Scientist: This site on a Zoogloea phosphate ABC transporter substrate-binding protein mixes exposed hydrophobic side chains with arginines and loop backbone. How does an 86-residue minibinder cover the greasy parts while satisfying the polar ones?

The target is: MRLTDILCRLRKALPRALAPLVLLLAAHGAIAEEEMVVITNLENANAIDRAYVIKVYTGAVKGWPDGSPIFLLDYGQDSELRKIFYAKVIGKSPAAMRAIWSQNIFTGKAMPPRVTQEDNEMKRIVAGNRNAIGYIRASQIDRTIKVVDR

The starting binder is: SEKEKGRLEARREILLFEIIKVAVVPYIRGEEVDEEKQEKEYEKLKKKLAKIDPKLVKNVEKLVEKVKSLTPKEAVEELLDFLDKN

Predicted structure:
């Protein structure tokens, strides 16, 4: 058995073993690439950044920079969108966020976010309320709403 | 139109939160309230909400009655669970 025969056999086995793994990783990567974007009303002229968004969603601020009140929207506890947003944008677990909002309510610091059930409802409410802030999947962006800090 | 639907949905949420402020939060925080004024405002807000979402009015009435028999901590948890469902 020549050295070239051994090397040829190894190369054939290696590409076949790697191809299924690459396809599996690509599929998981595509599913996991949902980007969440923060949205506001088209008539809301306030400029805010990610640090401000974190303050809003934790109840540290209740107003826009111009002093108007924030109409704060969220998804429900079973929402995959909320889990992604809390992890990727806010940097807190669902349990940490619930503890924060329980304390905000109990101490009178802030009222909790209003809960919507799906992306289209979230977009409609934001489009209909000048002071609203919410979030959607990037694939759901359209001309009815403005994206924050792109 | 979708714009008018969004305005109606926003109004529903505004009315719900005004009811919560008037009829739920005082029990959570142990605040003294003018019971006659509170009841008048609560009934007024329920009538407005009933024009938009009468099922939500029934659900919020159940919440308001339930929190009266709960500790403040339990009432906060009940409110958060209610908002997740409604």

Colleague: It lays its first and fourth helices across the site. Every structure and binding effect here comes from calculation, not measurement. Each step mutates the working design, the best binder so far, and is compared with it.

Scientist: Binder Glu9 forms a salt bridge with target Arg124 and sits by Ile125 and Glu121, while Ala10 only grazes the target. Do glutamate 9 to valine and alanine 10 to proline reduce predicted affinity?

Colleague: Yes, they reduce it. Val9 meets target Asn129 and Pro10 meets Ile125, but binder Glu2 and Lys5 lose Arg124. Proline lacks a backbone NH and may distort the helix.

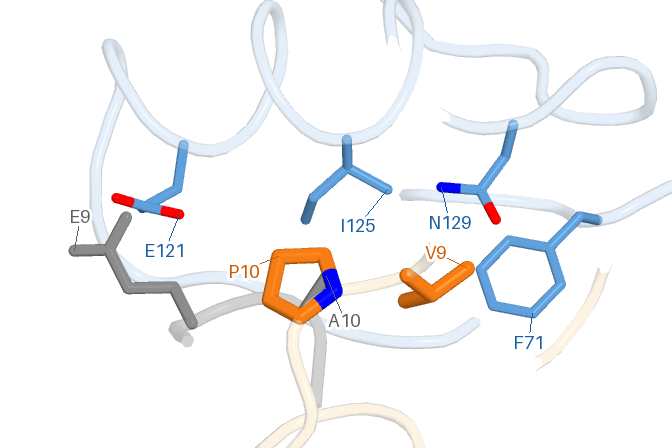
Glutamate 9 to valine and alanine 10 to proline near target Phe71, Glu121, Ile125 and Asn129, with the old binder overlaid on the new pose, old side chains gray, new ones orange and target residues blue. The close-ups each come from a single predicted structure, whose polar contacts are dashed; the text counts only contacts that most of the models share.

Scientist: Does glutamate 9 to valine alone retain, exceed or fall short of the working design's binding?

Colleague: It is predicted to retain it, so we keep the original. Val9 rests on target Ile125. Losing the salt bridge may be offset by removing repulsion from Glu121, which points to proline as the earlier problem.

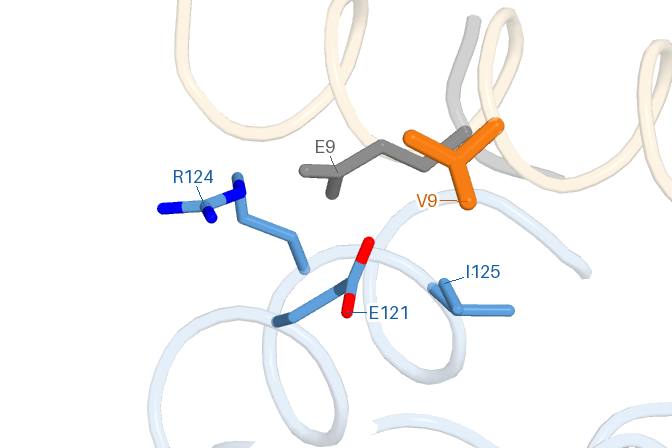
Glutamate 9 to valine near target Glu121, Arg124 and Ile125.

Scientist: Binder Arg29 lies against target Thr107 and Gly108; Asp84 touches Gly76 and hydrogen-bonds to Gln77's backbone. Up, down or flat after arginine 29 to lysine and aspartate 84 to glutamate?

Colleague: Down, by prediction. Glu84 adds a salt bridge to target Arg82, while Lys29 loses Thr107. That loss may matter more, but the pair doesn't separate them.

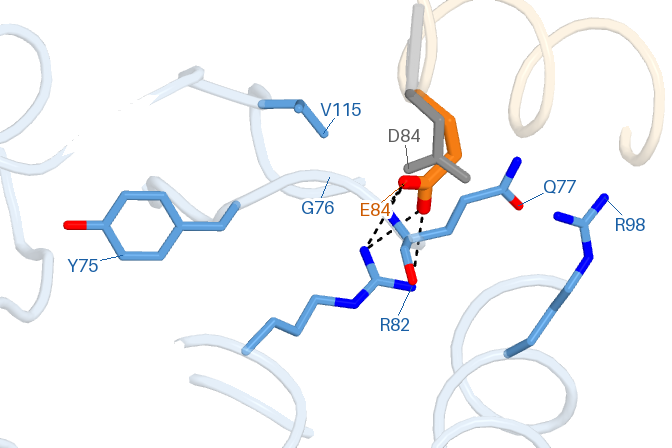
Aspartate 84 to glutamate near target Gly76, Gln77 and Arg82.

Scientist: Binder Lys5 touches target Arg124, and Leu80 nestles against Arg98, Ser102 and Ile105. Is binding worse or better with lysine 5 to isoleucine and leucine 80 to isoleucine?

Colleague: Worse, the predictions say. Ile5 still touches Arg124, but Ile80 loses Arg98. Branching closer to the backbone may fit that spot less well.

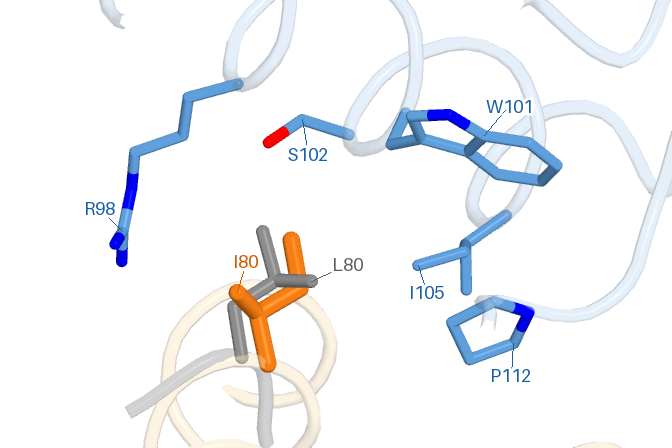
Leucine 80 to isoleucine near target Arg98, Ser102 and Ile105.

Scientist: Binder Ile20 contacts target Met111, and Pro72 contacts Phe106. Do isoleucine 20 to phenylalanine and proline 72 to valine make a better or worse binder?

Colleague: A far worse one computationally, with no reliable placement on the target. The ring might crowd the interface, or losing proline might unsettle the fourth helix, but there are no contacts to judge by.

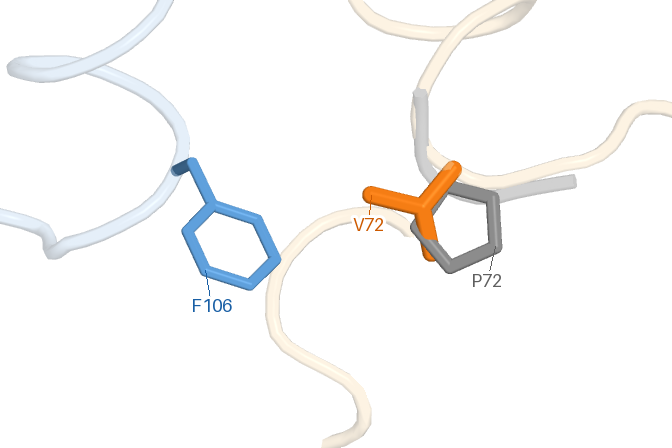
Proline 72 to valine near target Phe106.

Scientist: Binder Arg7 rests on target Gly128, and Ile14 on Phe71. Do arginine 7 to glutamine and isoleucine 14 to phenylalanine reduce affinity?

Colleague: Yes, predicted affinity falls. Gln7 only brushes Gly128, Phe14 finds no lasting partner, and binder Glu2 loses its bridge to target Arg124. The first helix seems less well seated.

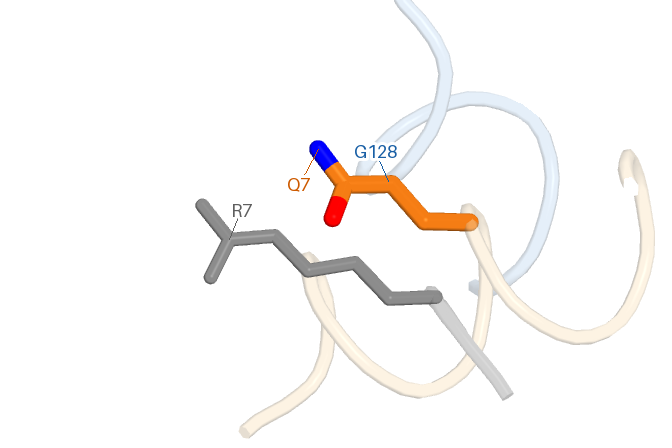
Arginine 7 to glutamine near target Gly128.

Scientist: Binder Arg12 has no stable target contact, while Leu80 sits against the target's Ile105 helix. With arginine 12 to leucine and leucine 80 to glutamate, is binding retained, exceeded or weakened?

Colleague: It is predicted to fall far short, with no dependable pose. Burying a carboxylate beside Ile105 would be costly, though Leu12 could contribute too.

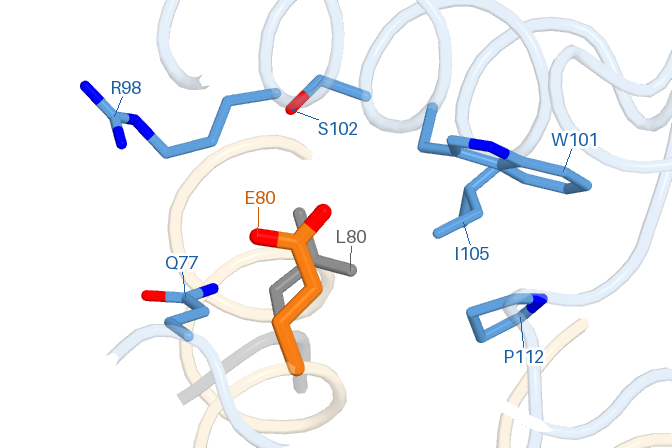
Leucine 80 to glutamate near target Arg98, Trp101 and Ile105.

Scientist: Binder Asp81 pairs with target Arg98, and Leu83 touches Pro112. Up, down or flat after aspartate 81 to tyrosine and leucine 83 to methionine?

Colleague: Sharply down in the prediction. Tyr81 holds no target contact, and Met83 shifts to Arg114. Giving up both a charge pair and a hydrophobic contact plausibly loosens the fourth helix.

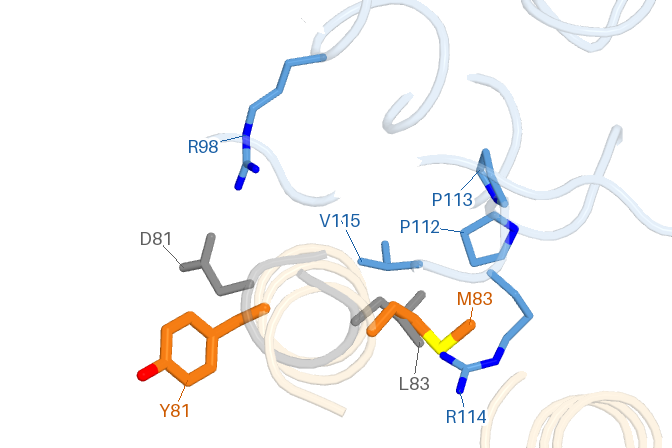
Aspartate 81 to tyrosine and leucine 83 to methionine near target Arg98, Pro112 and Arg114.

Scientist: Binder Gly6 skims target Arg124, Ile125 and Gly128, and Arg7 touches Gly128. Worse or better with glycine 6 to glutamine and arginine 7 to glutamine?

Colleague: Much worse, as modelled. Gln6 meets Arg124, but binder Glu2 and Lys5 lose it, and Gln7 has no steady partner. Glutamine may be too bulky at 6, although Gln7 also appeared in an earlier setback.

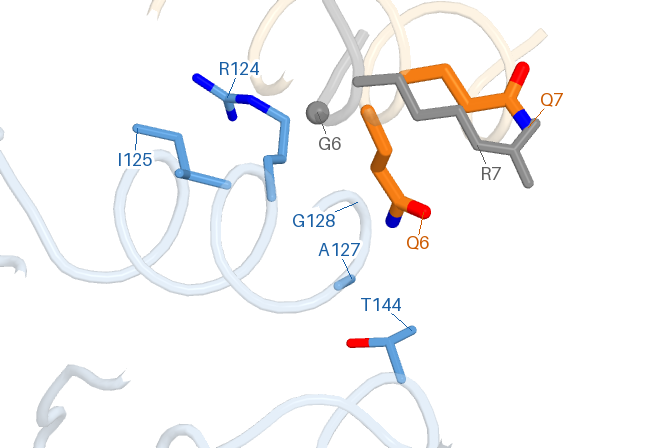
Glycine 6 to glutamine and arginine 7 to glutamine near target Arg124, Ile125 and Gly128.

Scientist: Binder Phe17 lies on target Met111, Pro112 and Arg114, and Glu9 bridges to Arg124. Do glutamate 9 to valine and phenylalanine 17 to tyrosine give a better or worse binder?

Colleague: A better predicted binder, and both join the working design. Val9 touches target Ile125. Tyr17 keeps Met111 and Arg114 and hydrogen-bonds to the backbone of Pro112 and Pro113. Since Val9 alone was neutral, the new hydroxyl probably supplies the gain by satisfying exposed carbonyls.

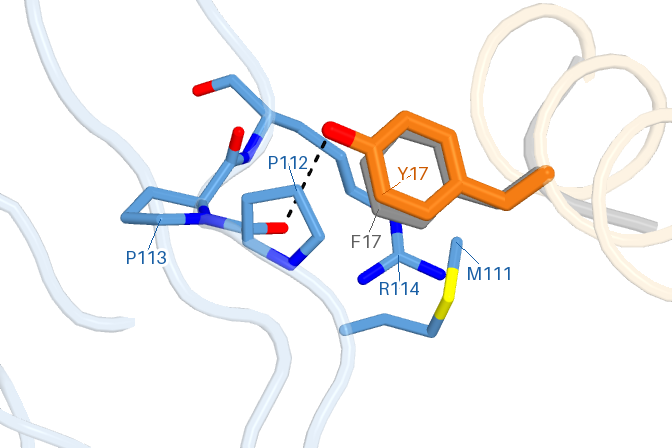
Phenylalanine 17 to tyrosine near target Met111, Pro112, Pro113 and Arg114.

Scientist: Binder Asp81 still pairs with target Arg98, and Lys85 hardly reaches Gln117. Do aspartate 81 to phenylalanine and lysine 85 to asparagine reduce affinity?

Colleague: Yes, greatly, in the prediction. Phe81 only grazes target Gln77 and Arg98, and Asn85 makes no lasting contact. Both aromatic replacements at 81 remove the salt bridge, suggesting it matters, though neither came alone.

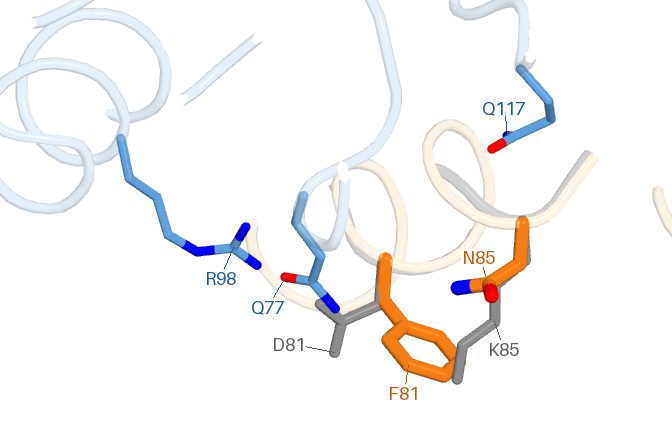
Aspartate 81 to phenylalanine and lysine 85 to asparagine near target Gln77, Arg98 and Gln117.

Scientist: Binder Ala10 now touches target Phe71. Does alanine 10 to proline retain, exceed or fall short of current binding?

Colleague: It falls far short, as computed. Pro10 loses Phe71, while binder Glu2 and Arg7 let go of target Arg124 and Gly128. That fits a distorted helix pulling its opening turns away.

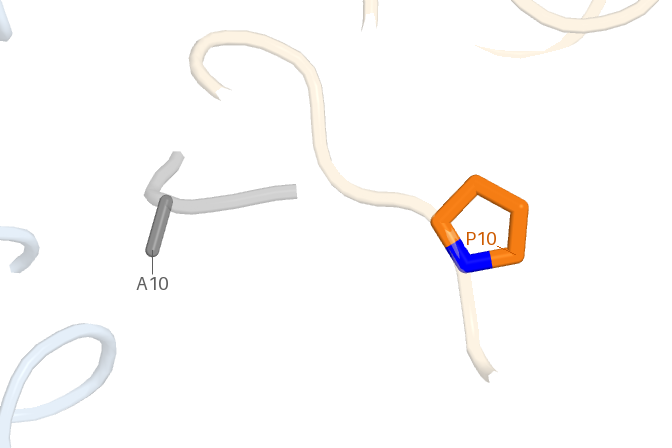
Alanine 10 to proline, with the old binder overlaid on the new pose and no target residue near enough to draw.

Scientist: Binder Glu32 sits in a loop with no regular target partner. Up, down or flat after glutamate 32 to lysine?

Colleague: Flat, by prediction, so Glu32 stays. Lys32 has no partner either, which probably explains why reversing the charge matters little.

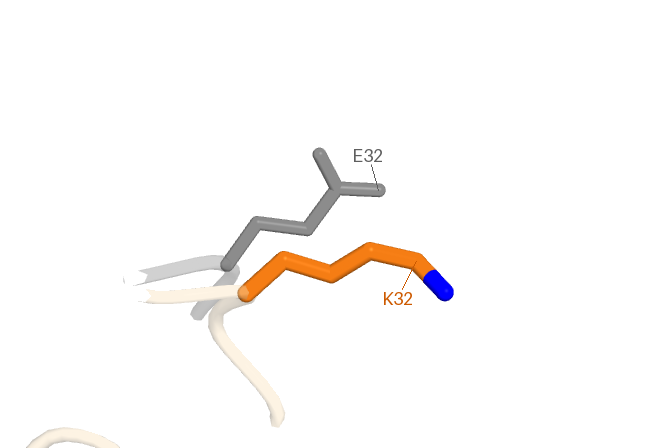
Glutamate 32 to lysine, with no target residue near enough to draw.

Scientist: Binder Lys21 touches target Met111, and Leu80 touches Arg98, Ser102, Ile105 and Pro112. Worse or better with lysine 21 to glutamine and leucine 80 to phenylalanine?

Colleague: Worse is the prediction. Gln21 keeps Met111 and Phe80 adds target Trp101, but Arg98 loses its bridge to binder Asp81 and a hydrogen bond with Glu77. The ring may gain its contact at its neighbors' expense.

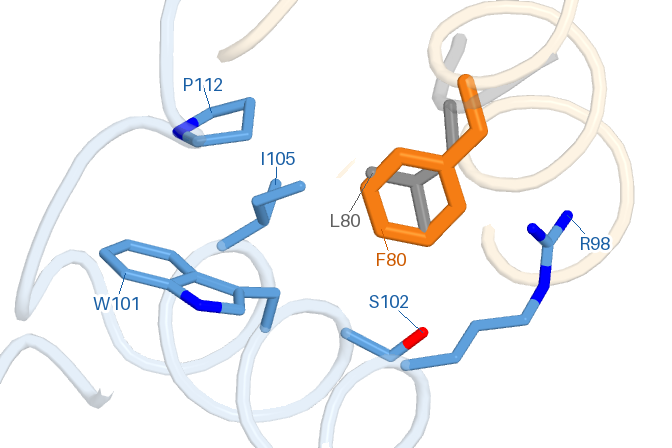
Leucine 80 to phenylalanine near target Arg98, Trp101 and Ile105.

Scientist: Binder Pro72 touches target Phe106, and Glu77 holds Arg98 by a salt bridge and a backbone hydrogen bond. Do proline 72 to alanine and glutamate 77 to arginine make a better or worse binder?

Colleague: A worse one, as modelled. Ala72 keeps Phe106, but Arg77 scarcely meets Arg98, making the charge reversal the likelier cause.

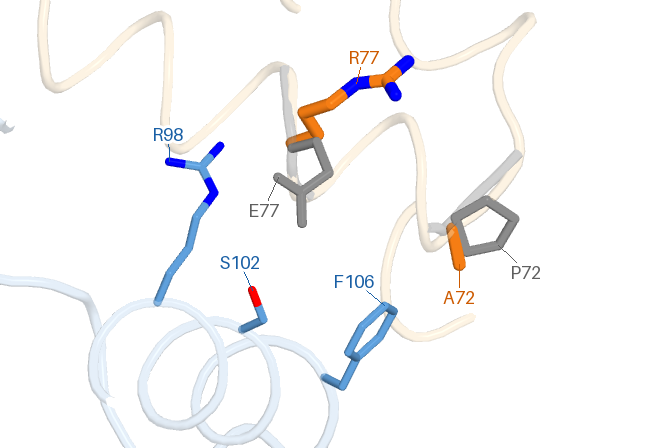
Proline 72 to alanine and glutamate 77 to arginine near target Arg98, Ser102 and Phe106.

Scientist: Does glutamate 77 to arginine alone reduce affinity?

Colleague: Yes, it reduces predicted affinity without any change at 72. Both links to target Arg98 go again, presumably because a like charge replaces an attractive one.

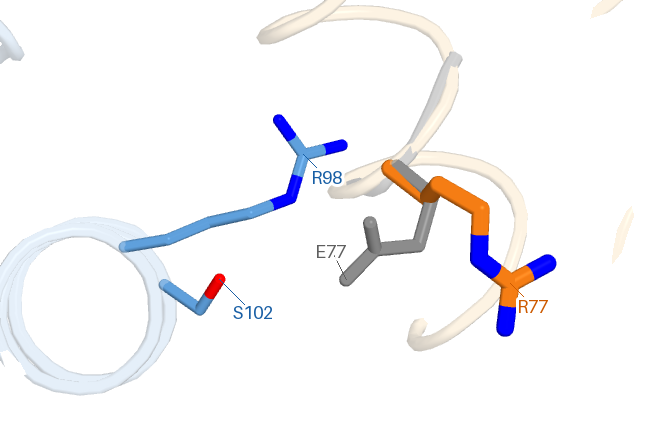
Glutamate 77 to arginine near target Arg98 and Ser102.

Scientist: Binder Asp84 touches target Gly76 and Gln77, with backbone hydrogen bonds involving Gln77 and Gln117. Does aspartate 84 to glutamate alone retain, exceed or fall short of current binding?

Colleague: It is predicted to exceed it and is carried forward. Glu84 gives up Gly76 and Gln117, keeps Gln77 and bridges to target Arg82, probably helped by its extra methylene. That casts suspicion on Lys29 in the earlier pair, although the background has since changed.

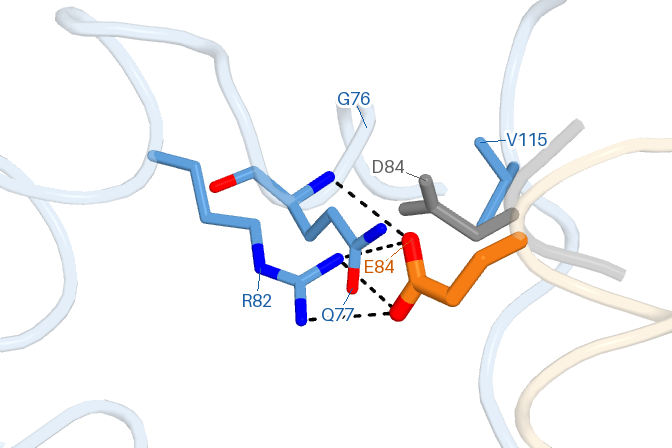
Aspartate 84 to glutamate near target Gly76, Gln77 and Arg82.

Scientist: Binder Lys5 touches target Arg124, and Tyr17 engages the loop from Met111 to Arg114. Up, down or flat after lysine 5 to glutamate and tyrosine 17 to glutamine?

Colleague: Steeply down, as computed. Glu5 bridges to Arg124, but binder Glu2 loses its own bridge there. Gln17 only skims Met111 and Pro112, suggesting that a polar tip cannot replace the ring's packing and reach.

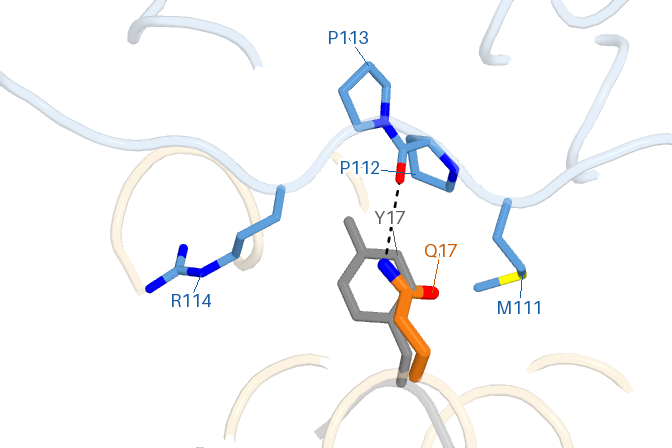
Tyrosine 17 to glutamine near target Met111, Pro112, Pro113 and Arg114.

Scientist: Binder Gly6 brushes target Arg124 and Ile125, and Glu13 lies on Phe71 and Arg114. Worse or better with glycine 6 to alanine and glutamate 13 to glutamine?

Colleague: Better, by prediction, and both are kept. Ala6 touches target Gly128 and makes a backbone hydrogen bond with Asn129; Gln13 retains both partners. Alanine may steady the helix without crowding, and a neutral amide may suit Phe71 better, but neither mutation is isolated.

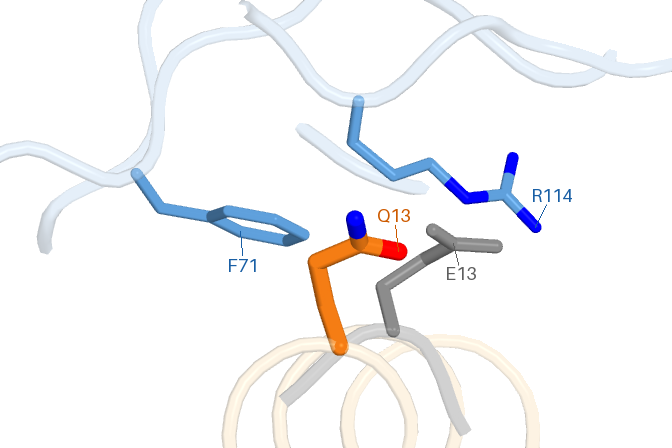
Glutamate 13 to glutamine near target Phe71 and Arg114.

Scientist: Which design is best overall?

Colleague: That one, carrying Ala6, Val9, Gln13, Tyr17 and Glu84. It is predicted to bind far better than the start, with a confidently modelled interface.

Its sequence is: SEKEKARLVARRQILLYEIIKVAVVPYIRGEEVDEEKQEKEYEKLKKKLAKIDPKLVKNVEKLVEKVKSLTPKEAVEELLDFLEKN

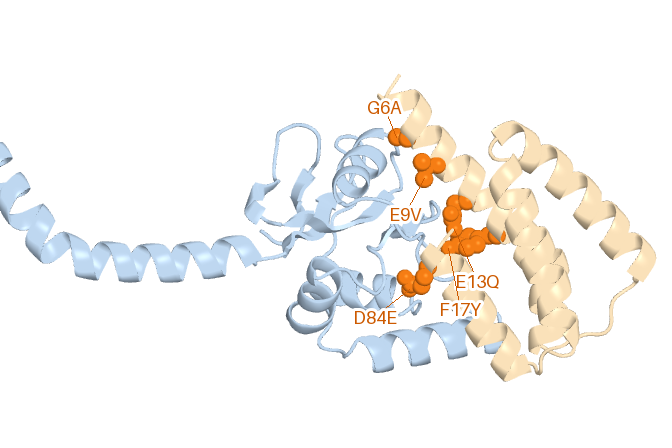
The final complex, with the target pale blue, the binder pale orange and side chains that differ from the start as orange spheres.

Scientist: So what does this target want from a binder?

Colleague: On the first helix, the predictions favor small residues at 6 and 10, uncharged ones at 9 and 13 against target Phe71, and tyrosine at 17 to cover Met111 and hydrogen-bond to Pro112's backbone. The best design also keeps Glu2 for target Arg124, Ile20 for Met111, and Ile28 and Arg29 around Phe106.

On the fourth helix, they favor aliphatic side chains at 76, 79, 80 and 83 against target Ile105, Phe106 and Pro112, with leucine at 80. Acids belong alongside: Glu77 and Asp81 for target Arg98, and Glu84 for Arg82.

They disfavor proline at 10 and arginine at 77. Less certainly, because those mutations came in pairs, they warn against glutamine at 6, 7 or 17 and new aromatic rings at 14, 20, 80 or 81.